Interviewer: The target is an ant COX assembly mitochondrial protein: MKRFVLVYIFTVISGDPNDRSLRKVEKDVLIPKLMREITRAEKCANEVNDFNECCVNFGLRMIIKCRKENAQMKTCMEKWYYNDDFIKECTEQYLNERSEYRRTGIPKKGRNKRLETSL

The starting binder is an antibody Fv: VH: QVQLQQSGTELMRPGASVKISCKAFGYIGIWDEMNWMKQRPGQGLDWIGYIYLKGGDTTNNRKFKGKATLTVDRSSSTAYMELSSLTSEDSAVYYCARDVGGKSGLHYWGQGTLVTVSA VL: DIVLTQSPTYLAVSLGQRATISCRASESLEDEGVNFLHWYQQKPGQPPKLLIYRASNLESGIPARFSGSGSRTDFTLTINPVETDDVATYYCQQNVDDTVTFGSGTKLEIK

Predicted structure:
Amino acid sequence: MKRFVLVYIFTVISGDPNDRSLRKVEKDVLIPKLMREITRAEKCANEVNDFNECCVNFGLRMIIKCRKENAQMKTCMEKWYYNDDFIKECTEQYLNERSEYRRTGIPKKGRNKRLETSL
Amino acid sequence: QVQLQQSGTELMRPGASVKISCKAFGYIGIWDEMNWMKQRPGQGLDWIGYIYLKGGDTTNNRKFKGKATLTVDRSSSTAYMELSSLTSEDSAVYYCARDVGGKSGLHYWGQGTLVTVSA
Amino acid sequence: DIVLTQSPTYLAVSLGQRATISCRASESLEDEGVNFLHWYQQKPGQPPKLLIYRASNLESGIPARFSGSGSRTDFTLTINPVETDDVATYYCQQNVDDTVTFGSGTKLEIK
Repeated sequence: MKRFVLVYIFTVISGDPNDRSLRKVEKDVLIPKLMREITRAEKCANEVNDFNECCVNFGLRMIIKCRKENAQMKTCMEKWYYNDDFIKECTEQYLNERSEYRRTGIPKKGRNKRLETSL
Repeated sequence: QVQLQQSGTELMRPGASVKISCKAFGYIGIWDEMNWMKQRPGQGLDWIGYIYLKGGDTTNNRKFKGKATLTVDRSSSTAYMELSSLTSEDSAVYYCARDVGGKSGLHYWGQGTLVTVSA
Repeated sequence: DIVLTQSPTYLAVSLGQRATISCRASESLEDEGVNFLHWYQQKPGQPPKLLIYRASNLESGIPARFSGSGSRTDFTLTINPVETDDVATYYCQQNVDDTVTFGSGTKLEIK
């Protein structure tokens, strides 16, 4: 138990829970990843579903047959990518999750298998 | 298509101060950093510092502390660098370059501003 | 401060051959599996132009004969095949932390 907790702390809790500054990788990679996940799951869920249904219907032909659905999904996701209020919201969510993890040593775990890698 | 426009050549005397501008065009994200570099003839690039175009916070190279001051006018998306107490060692081309949030590296560069300090 | 050491300082390569430029960092440039090392080309009288970002990603509009590789402290820019338009000075640059440093440059010439 002690050794497991120490290894976990070295890899994740080494930072100050009250620090609100962002490393370059957080700004350029981790927060954008969180943004894309939320956008696909929530903000653009209908456009993503429409594209996925089209891909299932046409299989390998989806490149040609699903161009409208792909364009609608891409347009929706780009809208949120440039939305300053959404970026701030995702940044706050990221920082709050990082602070909690630095404080407790307990990673955020999505119950969804696609989201089990956290930070 | 012009993404960064710098102010023109400056001919200065020792002891004076000069303020160089760099206007950014297009979308400005909250993590976009305007970087400034010094390049003397035939030499490499010295990083001076950066400023967030929306937030206004700065990070400065210690080598240029007290020499260069970075500011931004958020309403016009224009970054400024003021060089104080000019000497012949300050004669160089100065570049602004933009580190776009969500990407890495200096994707857009201004055309450069020549500052000449004659004794 | 992170020091970037480029080699060679001067490189002469025959047209159609491969040019290889090395950049070595005094500290690791890797964070969460991402390497914050970038490559630029600069011709006289012009600002630098981004070629490769995050070690291996080709910037839009840059020919595929430019490629980058490496991780942590050892990085390589490869130009294959070398063309006359490639005569320039090449710089590596890091920004893994809040600071930015550049390599001293490699001048490429056609022999």

How does it sit?

Designer: Every structure and binding outcome here is computed, with no binder made or measured. Numbering is sequential along each chain; binder residues are marked VH or VL, and unmarked ones are the target's.

The Fv covers two largely helical stretches. On one, VH Glu33 and VH Asp99 form salt bridges with Lys24, while the first VL loop lies against Val25 and Val29. On the other, the first VH loop meets Tyr82, Asp84 and Ile87.

Interviewer: True or false: with VH Gly101→Asp/VL Phe36→Ile, the binder no longer binds as well.

Designer: False; predicted binding is about equal. VH position 101 only grazes the target either way. VL Ile36 gives up most of the ring's contact with Lys24 and Val25, while other residues pick up contacts nearby. The starting design remains the template, our best so far.

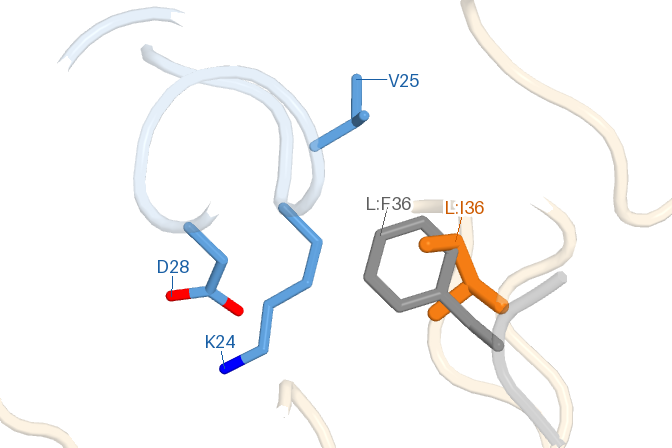
VL Phe36→Ile, with the old side chain gray, the new one orange, and target Lys24, Val25 and Asp28 blue. In every panel, a dashed line is a polar contact in that particular model; a bond that most other predictions lack is treated as absent in the text.

Interviewer: Does the VH Gly29→Thr/VL Asn95→Asp variant hold on more tightly?

Designer: Seemingly yes, as modelled. VH Thr29 rests against Tyr82 and Ile87, where glycine made no lasting contact. VL Asp95 turns a glancing contact with Lys24 into a salt bridge, despite the like charge of Asp28 nearby. Either edit could be responsible, and both enter the template.

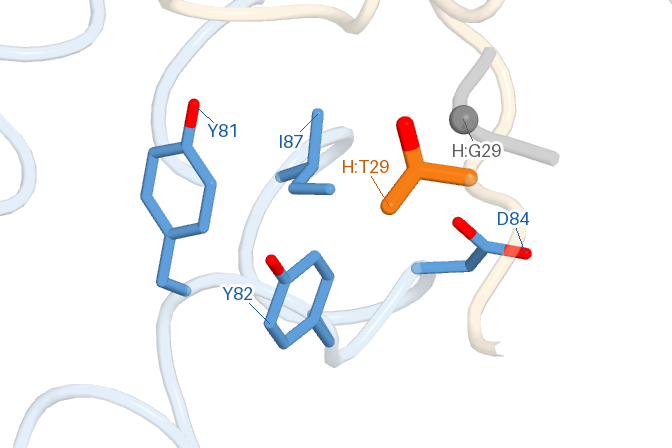
VH Gly29→Thr beside target Tyr81, Tyr82, Asp84 and Ile87.

Interviewer: Does VH Thr29→Ile/VL Arg54→Val make the association less stable?

Designer: Yes, far less stable in the prediction. VH Ile29 meets the same Tyr82 and Ile87 as threonine, and VL Val54 loses only faint contacts with Asp28 and Val29. That doesn't explain so large a drop, and neither edit is kept.

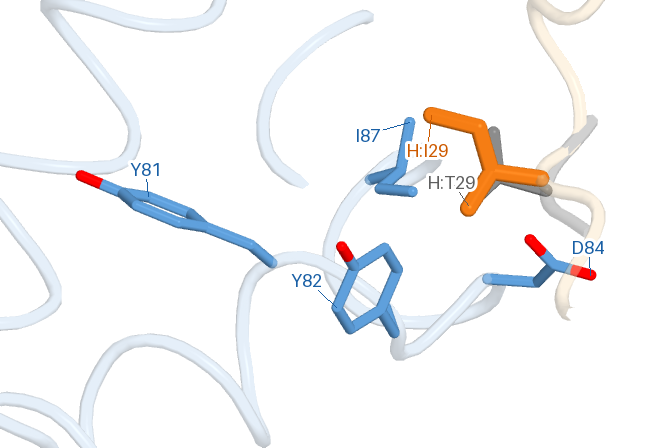
VH Thr29→Ile beside target Tyr81, Tyr82, Asp84 and Ile87.

Interviewer: Assuming VH Asp99→Gln were built, would it beat the template?

Designer: Most likely, yes; predicted binding improves. The aspartate pairs with Lys24 but sits close to negative Asp28, whereas neutral glutamine hydrogen-bonds to both. Relieving that repulsion probably outweighs the lost salt bridge, especially as VL Asp98 now pairs with Lys24 and VH Tyr50 bonds to Lys27. The edit is carried forward.

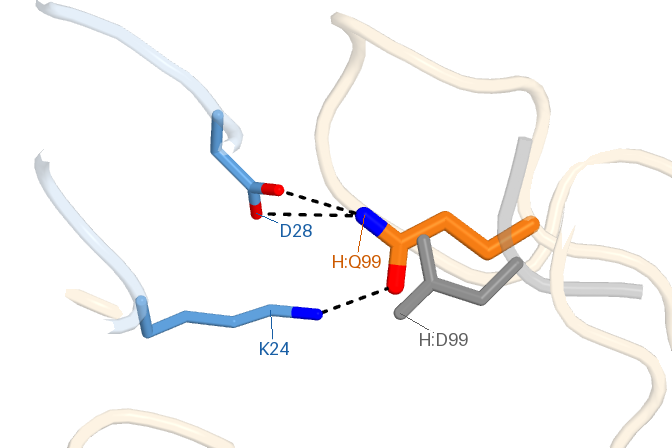
VH Asp99→Gln with target Lys24 and Asp28.

Interviewer: True or false: VL Phe36→Gln binds less well than the template.

Designer: False; it is expected to bind about as well. The ring touches Lys24, Val25 and Asp28, while glutamine keeps only Val25, suggesting the wider contact is dispensable. The template stands.

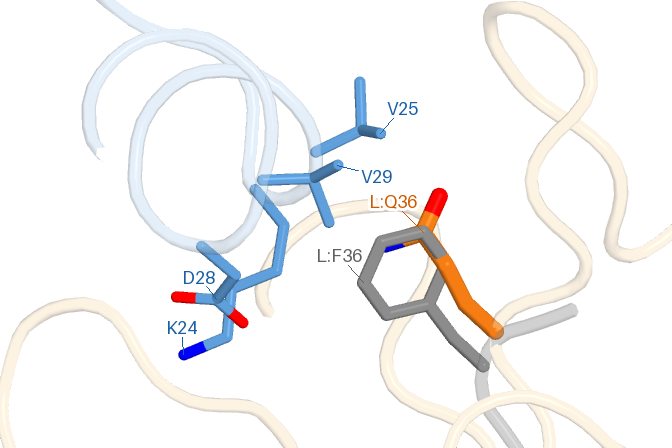
VL Phe36→Gln with target Lys24, Val25, Asp28 and Val29.

Interviewer: Does VH Tyr27→Phe tighten the hold?

Designer: Seemingly not; the computed grip stays similar. Tyrosine leans on Tyr82, and phenylalanine finds no regular partner, so that contact appears to add little. Tyrosine stays.

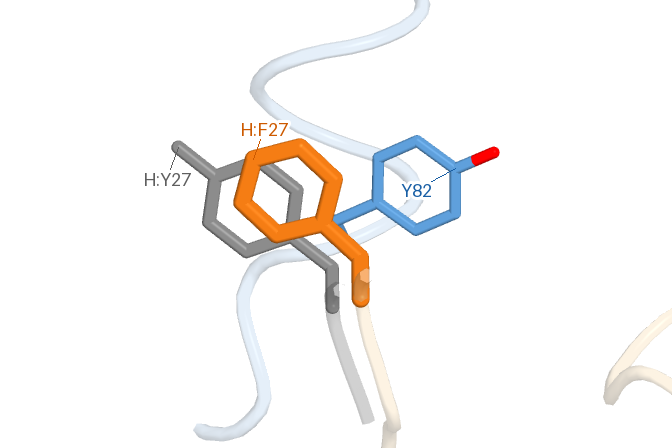
VH Tyr27→Phe near target Tyr82.

Interviewer: Does VH Tyr27→Pro/VL Phe36→Ser destabilize the complex?

Designer: No, predicted stability is about the same. Proline still meets Tyr82, while serine lets go of Lys24, Val25 and Asp28. Neither aromatic ring seems essential, but the template is unchanged.

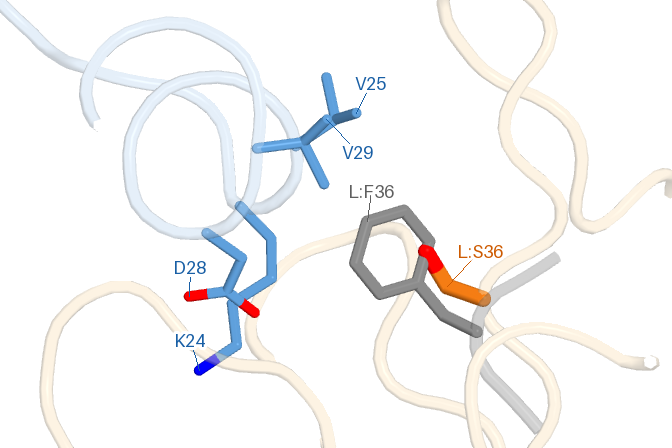
VL Phe36→Ser with target Lys24, Val25, Asp28 and Val29.

Interviewer: If built, would VH Ser104→Tyr outdo the template?

Designer: Probably not; it is predicted to fall short. Serine hydrogen-bonds to Asp28, which tyrosine only brushes, and the salt bridge from VL Asp98 to Lys24 also goes. The short side chain presumably places its hydroxyl where the long one cannot, and serine is retained.

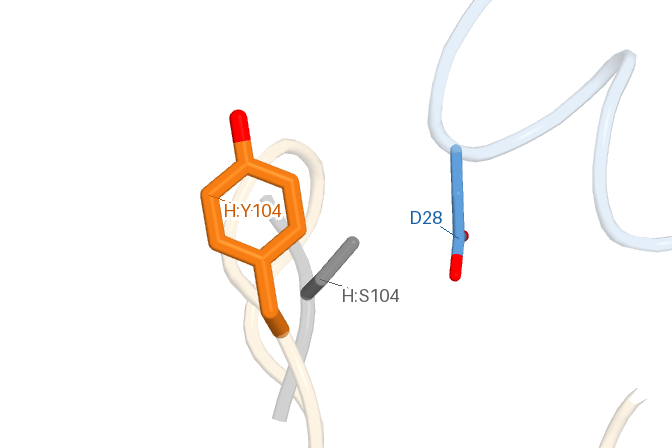
VH Ser104→Tyr near target Asp28.

Interviewer: True or false: with VH Tyr27→His/VH Trp31→Arg, binding falls below the template's.

Designer: False; predicted binding is better. Histidine hydrogen-bonds to the backbone of Tyr82, where tyrosine simply rested against that residue. Arginine keeps tryptophan's contacts with Met35 and Ile87, leaves Lys27, Ile31 and Pro32, and lies against Tyr81, bonding to its backbone. VH Gly102 also gains a bond to Tyr81. These polar links may explain the gain, though the trial cannot separate the edits. Both join the template.

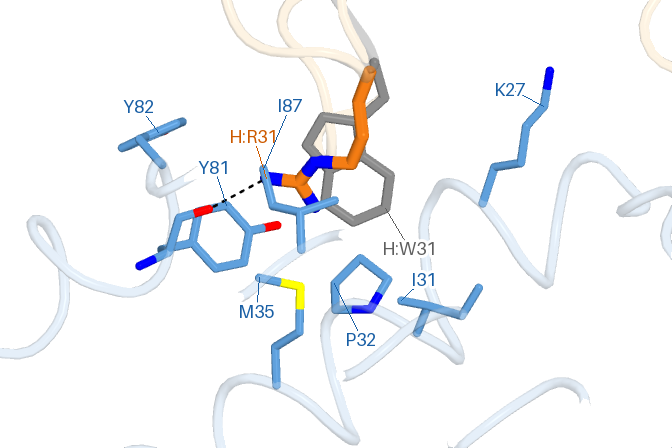
VH Trp31→Arg among target Lys27, Ile31, Pro32, Met35, Tyr81, Tyr82 and Ile87.

Interviewer: Does the VH Tyr52→Met variant grip more tightly?

Designer: Seemingly not; the modelled grip is similar. Methionine loses tyrosine's hydrogen bond to Lys27, perhaps cheaply because that lysine has other partners. The edit is set aside.

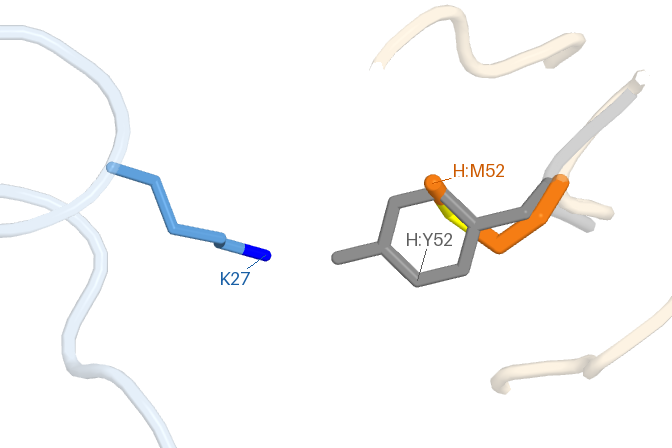
VH Tyr52→Met near target Lys27.

Interviewer: Does VL Phe36→Leu make the association less stable?

Designer: No, computed stability hardly moves. Leucine keeps Val25 but loses Lys24. Two salt bridges to Lys24 and a hydrogen bond to Asp28 also disappear, so the contacts don't explain the even result. The template stays.

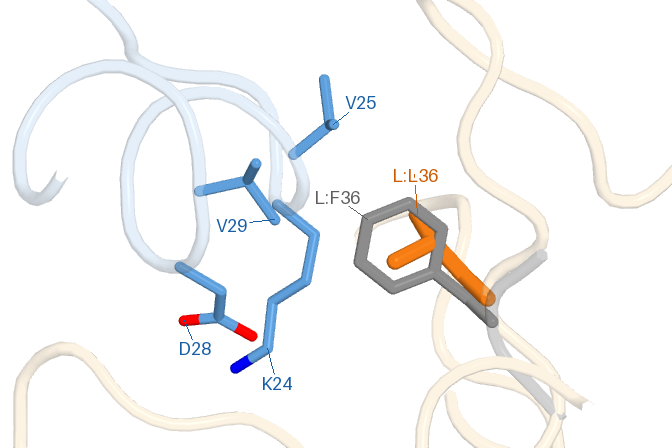
VL Phe36→Leu with target Lys24, Val25, Asp28 and Val29.

Interviewer: Assuming VH Lys103→Leu/VL Asp98→Phe were built, would it bind better?

Designer: Probably not; it is expected to bind less well. VH position 103 stays on the fringe with either residue. VL Phe98 trades salt bridges to Lys24 and Lys27 for a faint touch on Leu22. That looks the likelier cause, though this trial alone cannot settle it. Both edits are dropped.

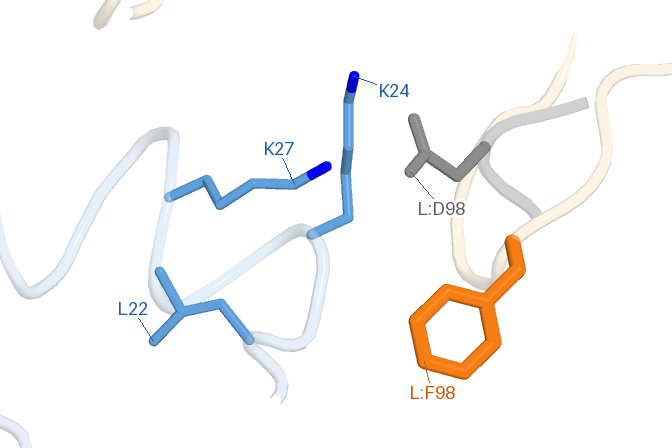
VL Asp98→Phe with target Leu22, Lys24 and Lys27.

Interviewer: True or false: with VL Phe36→Tyr, the binder no longer matches the template.

Designer: True; predicted binding is far weaker. Tyrosine keeps the contacts with Lys24 and Val25 and adds hydrogen bonds to their backbone, so the contacts don't explain the loss. Since smaller residues are tolerated, perhaps the extra hydroxyl fits only by shifting the binder. Phenylalanine stays.

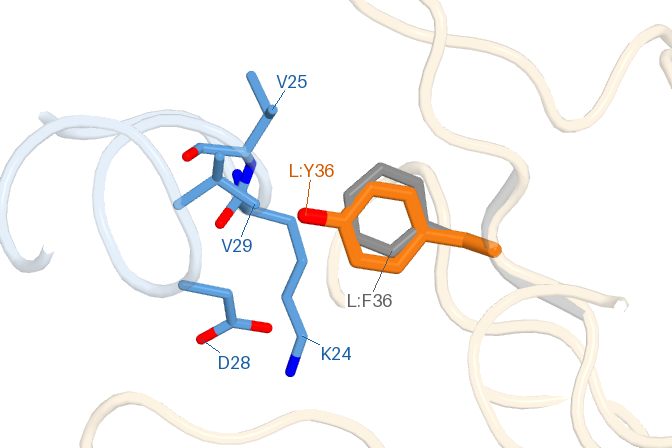
VL Phe36→Tyr with target Lys24, Val25, Asp28 and Val29, the old binder overlaid on the new pose.

Interviewer: Does VH Ile30→Pro hold the target more firmly?

Designer: Seemingly not; its predicted grip loosens. Proline still touches Asp84 and Lys88 but loses Ile87 and the backbone hydrogen bond to Asp84. It has no backbone NH to donate, which plausibly accounts for part of the cost. Isoleucine is retained.

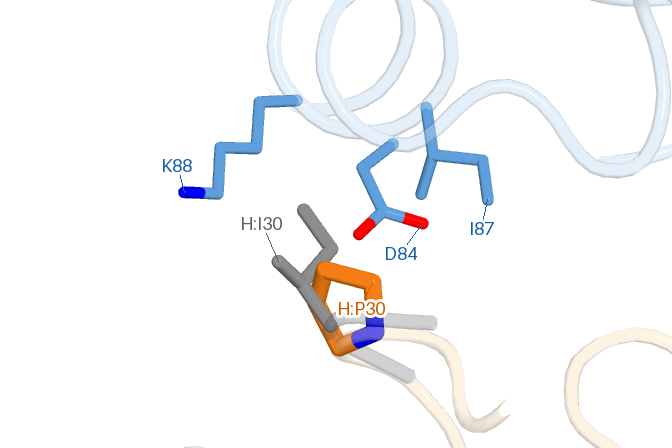
VH Ile30→Pro with target Asp84, Ile87 and Lys88.

Interviewer: Does VL Asp31→Glu/VL Phe36→Trp make the complex less stable?

Designer: Yes, much less stable as computed. Glutamate keeps the salt bridge to Arg23 but leaves Val25. Tryptophan spreads beyond Lys24 and Val25 onto Asp28 and Val29, while polar links elsewhere to Arg23, Lys24 and Asp28 break. Excess bulk would fit the tyrosine result, though glutamate may contribute. Neither is kept.

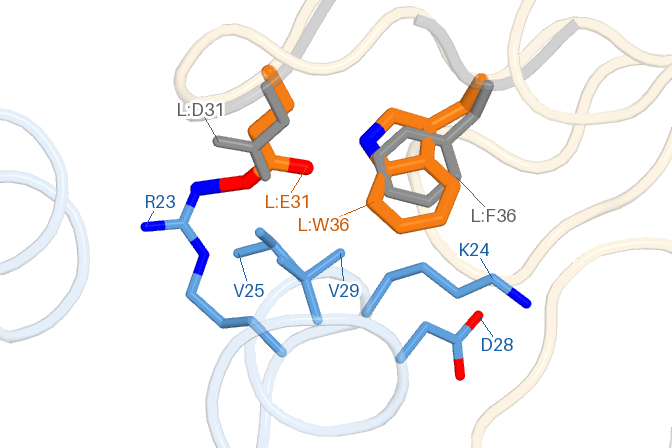
VL Asp31→Glu/VL Phe36→Trp with target Arg23, Lys24, Val25, Asp28 and Val29, the old binder overlaid on the new pose.

Interviewer: Would VH Lys103→Leu, built on its own, beat the template?

Designer: Probably not; they are predicted to be even. Both side chains merely skim Asp28, Tyr81 and Tyr82, and the template stands. This points to VL Asp98→Phe as the costly half of the earlier pair.

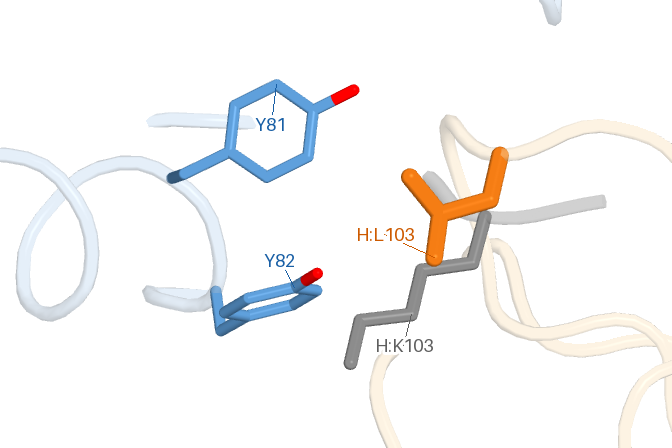
VH Lys103→Leu near target Tyr81 and Tyr82.

Interviewer: Which design is best overall?

Designer: The one carrying VH Tyr27→His/VH Gly29→Thr/VH Trp31→Arg/VH Asp99→Gln/VL Asn95→Asp, predicted to bind far better than the start, with a confidently modelled interface. Its sequence is: VH: QVQLQQSGTELMRPGASVKISCKAFGHITIRDEMNWMKQRPGQGLDWIGYIYLKGGDTTNNRKFKGKATLTVDRSSSTAYMELSSLTSEDSAVYYCARQVGGKSGLHYWGQGTLVTVSA VL: DIVLTQSPTYLAVSLGQRATISCRASESLEDEGVNFLHWYQQKPGQPPKLLIYRASNLESGIPARFSGSGSRTDFTLTINPVETDDVATYYCQQDVDDTVTFGSGTKLEIK

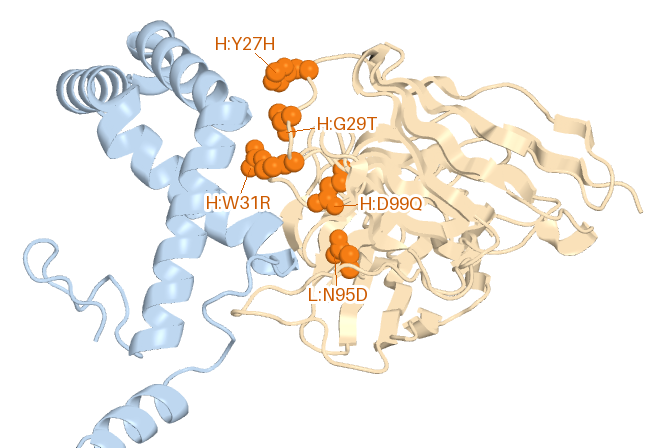
The whole final complex, with the target pale blue, the binder pale orange and side chains that differ from the start as orange spheres.

Interviewer: What does this target want from a binder?

Designer: The predictions favor acidic side chains facing its basic patch: VH Glu33, VL Asp95 and VL Asp98 around Lys24 and Lys27, and VL Asp31 and VL Glu32 at Arg23. For bonding to neighbouring Asp28, they favor neutral donors, VH Gln99 and the small VH Ser104.

Along Tyr81 to Lys88, they favor close packing combined with backbone hydrogen bonds, supplied collectively by VH His27, VH Thr29, VH Ile30 and VH Arg31.

They argue against anything larger than phenylalanine at VL position 36, proline at VH position 30, and aromatic replacements for VH Ser104 or VL Asp98. The pair VH Thr29→Ile/VL Arg54→Val is also best avoided, although its cause of failure is unresolved.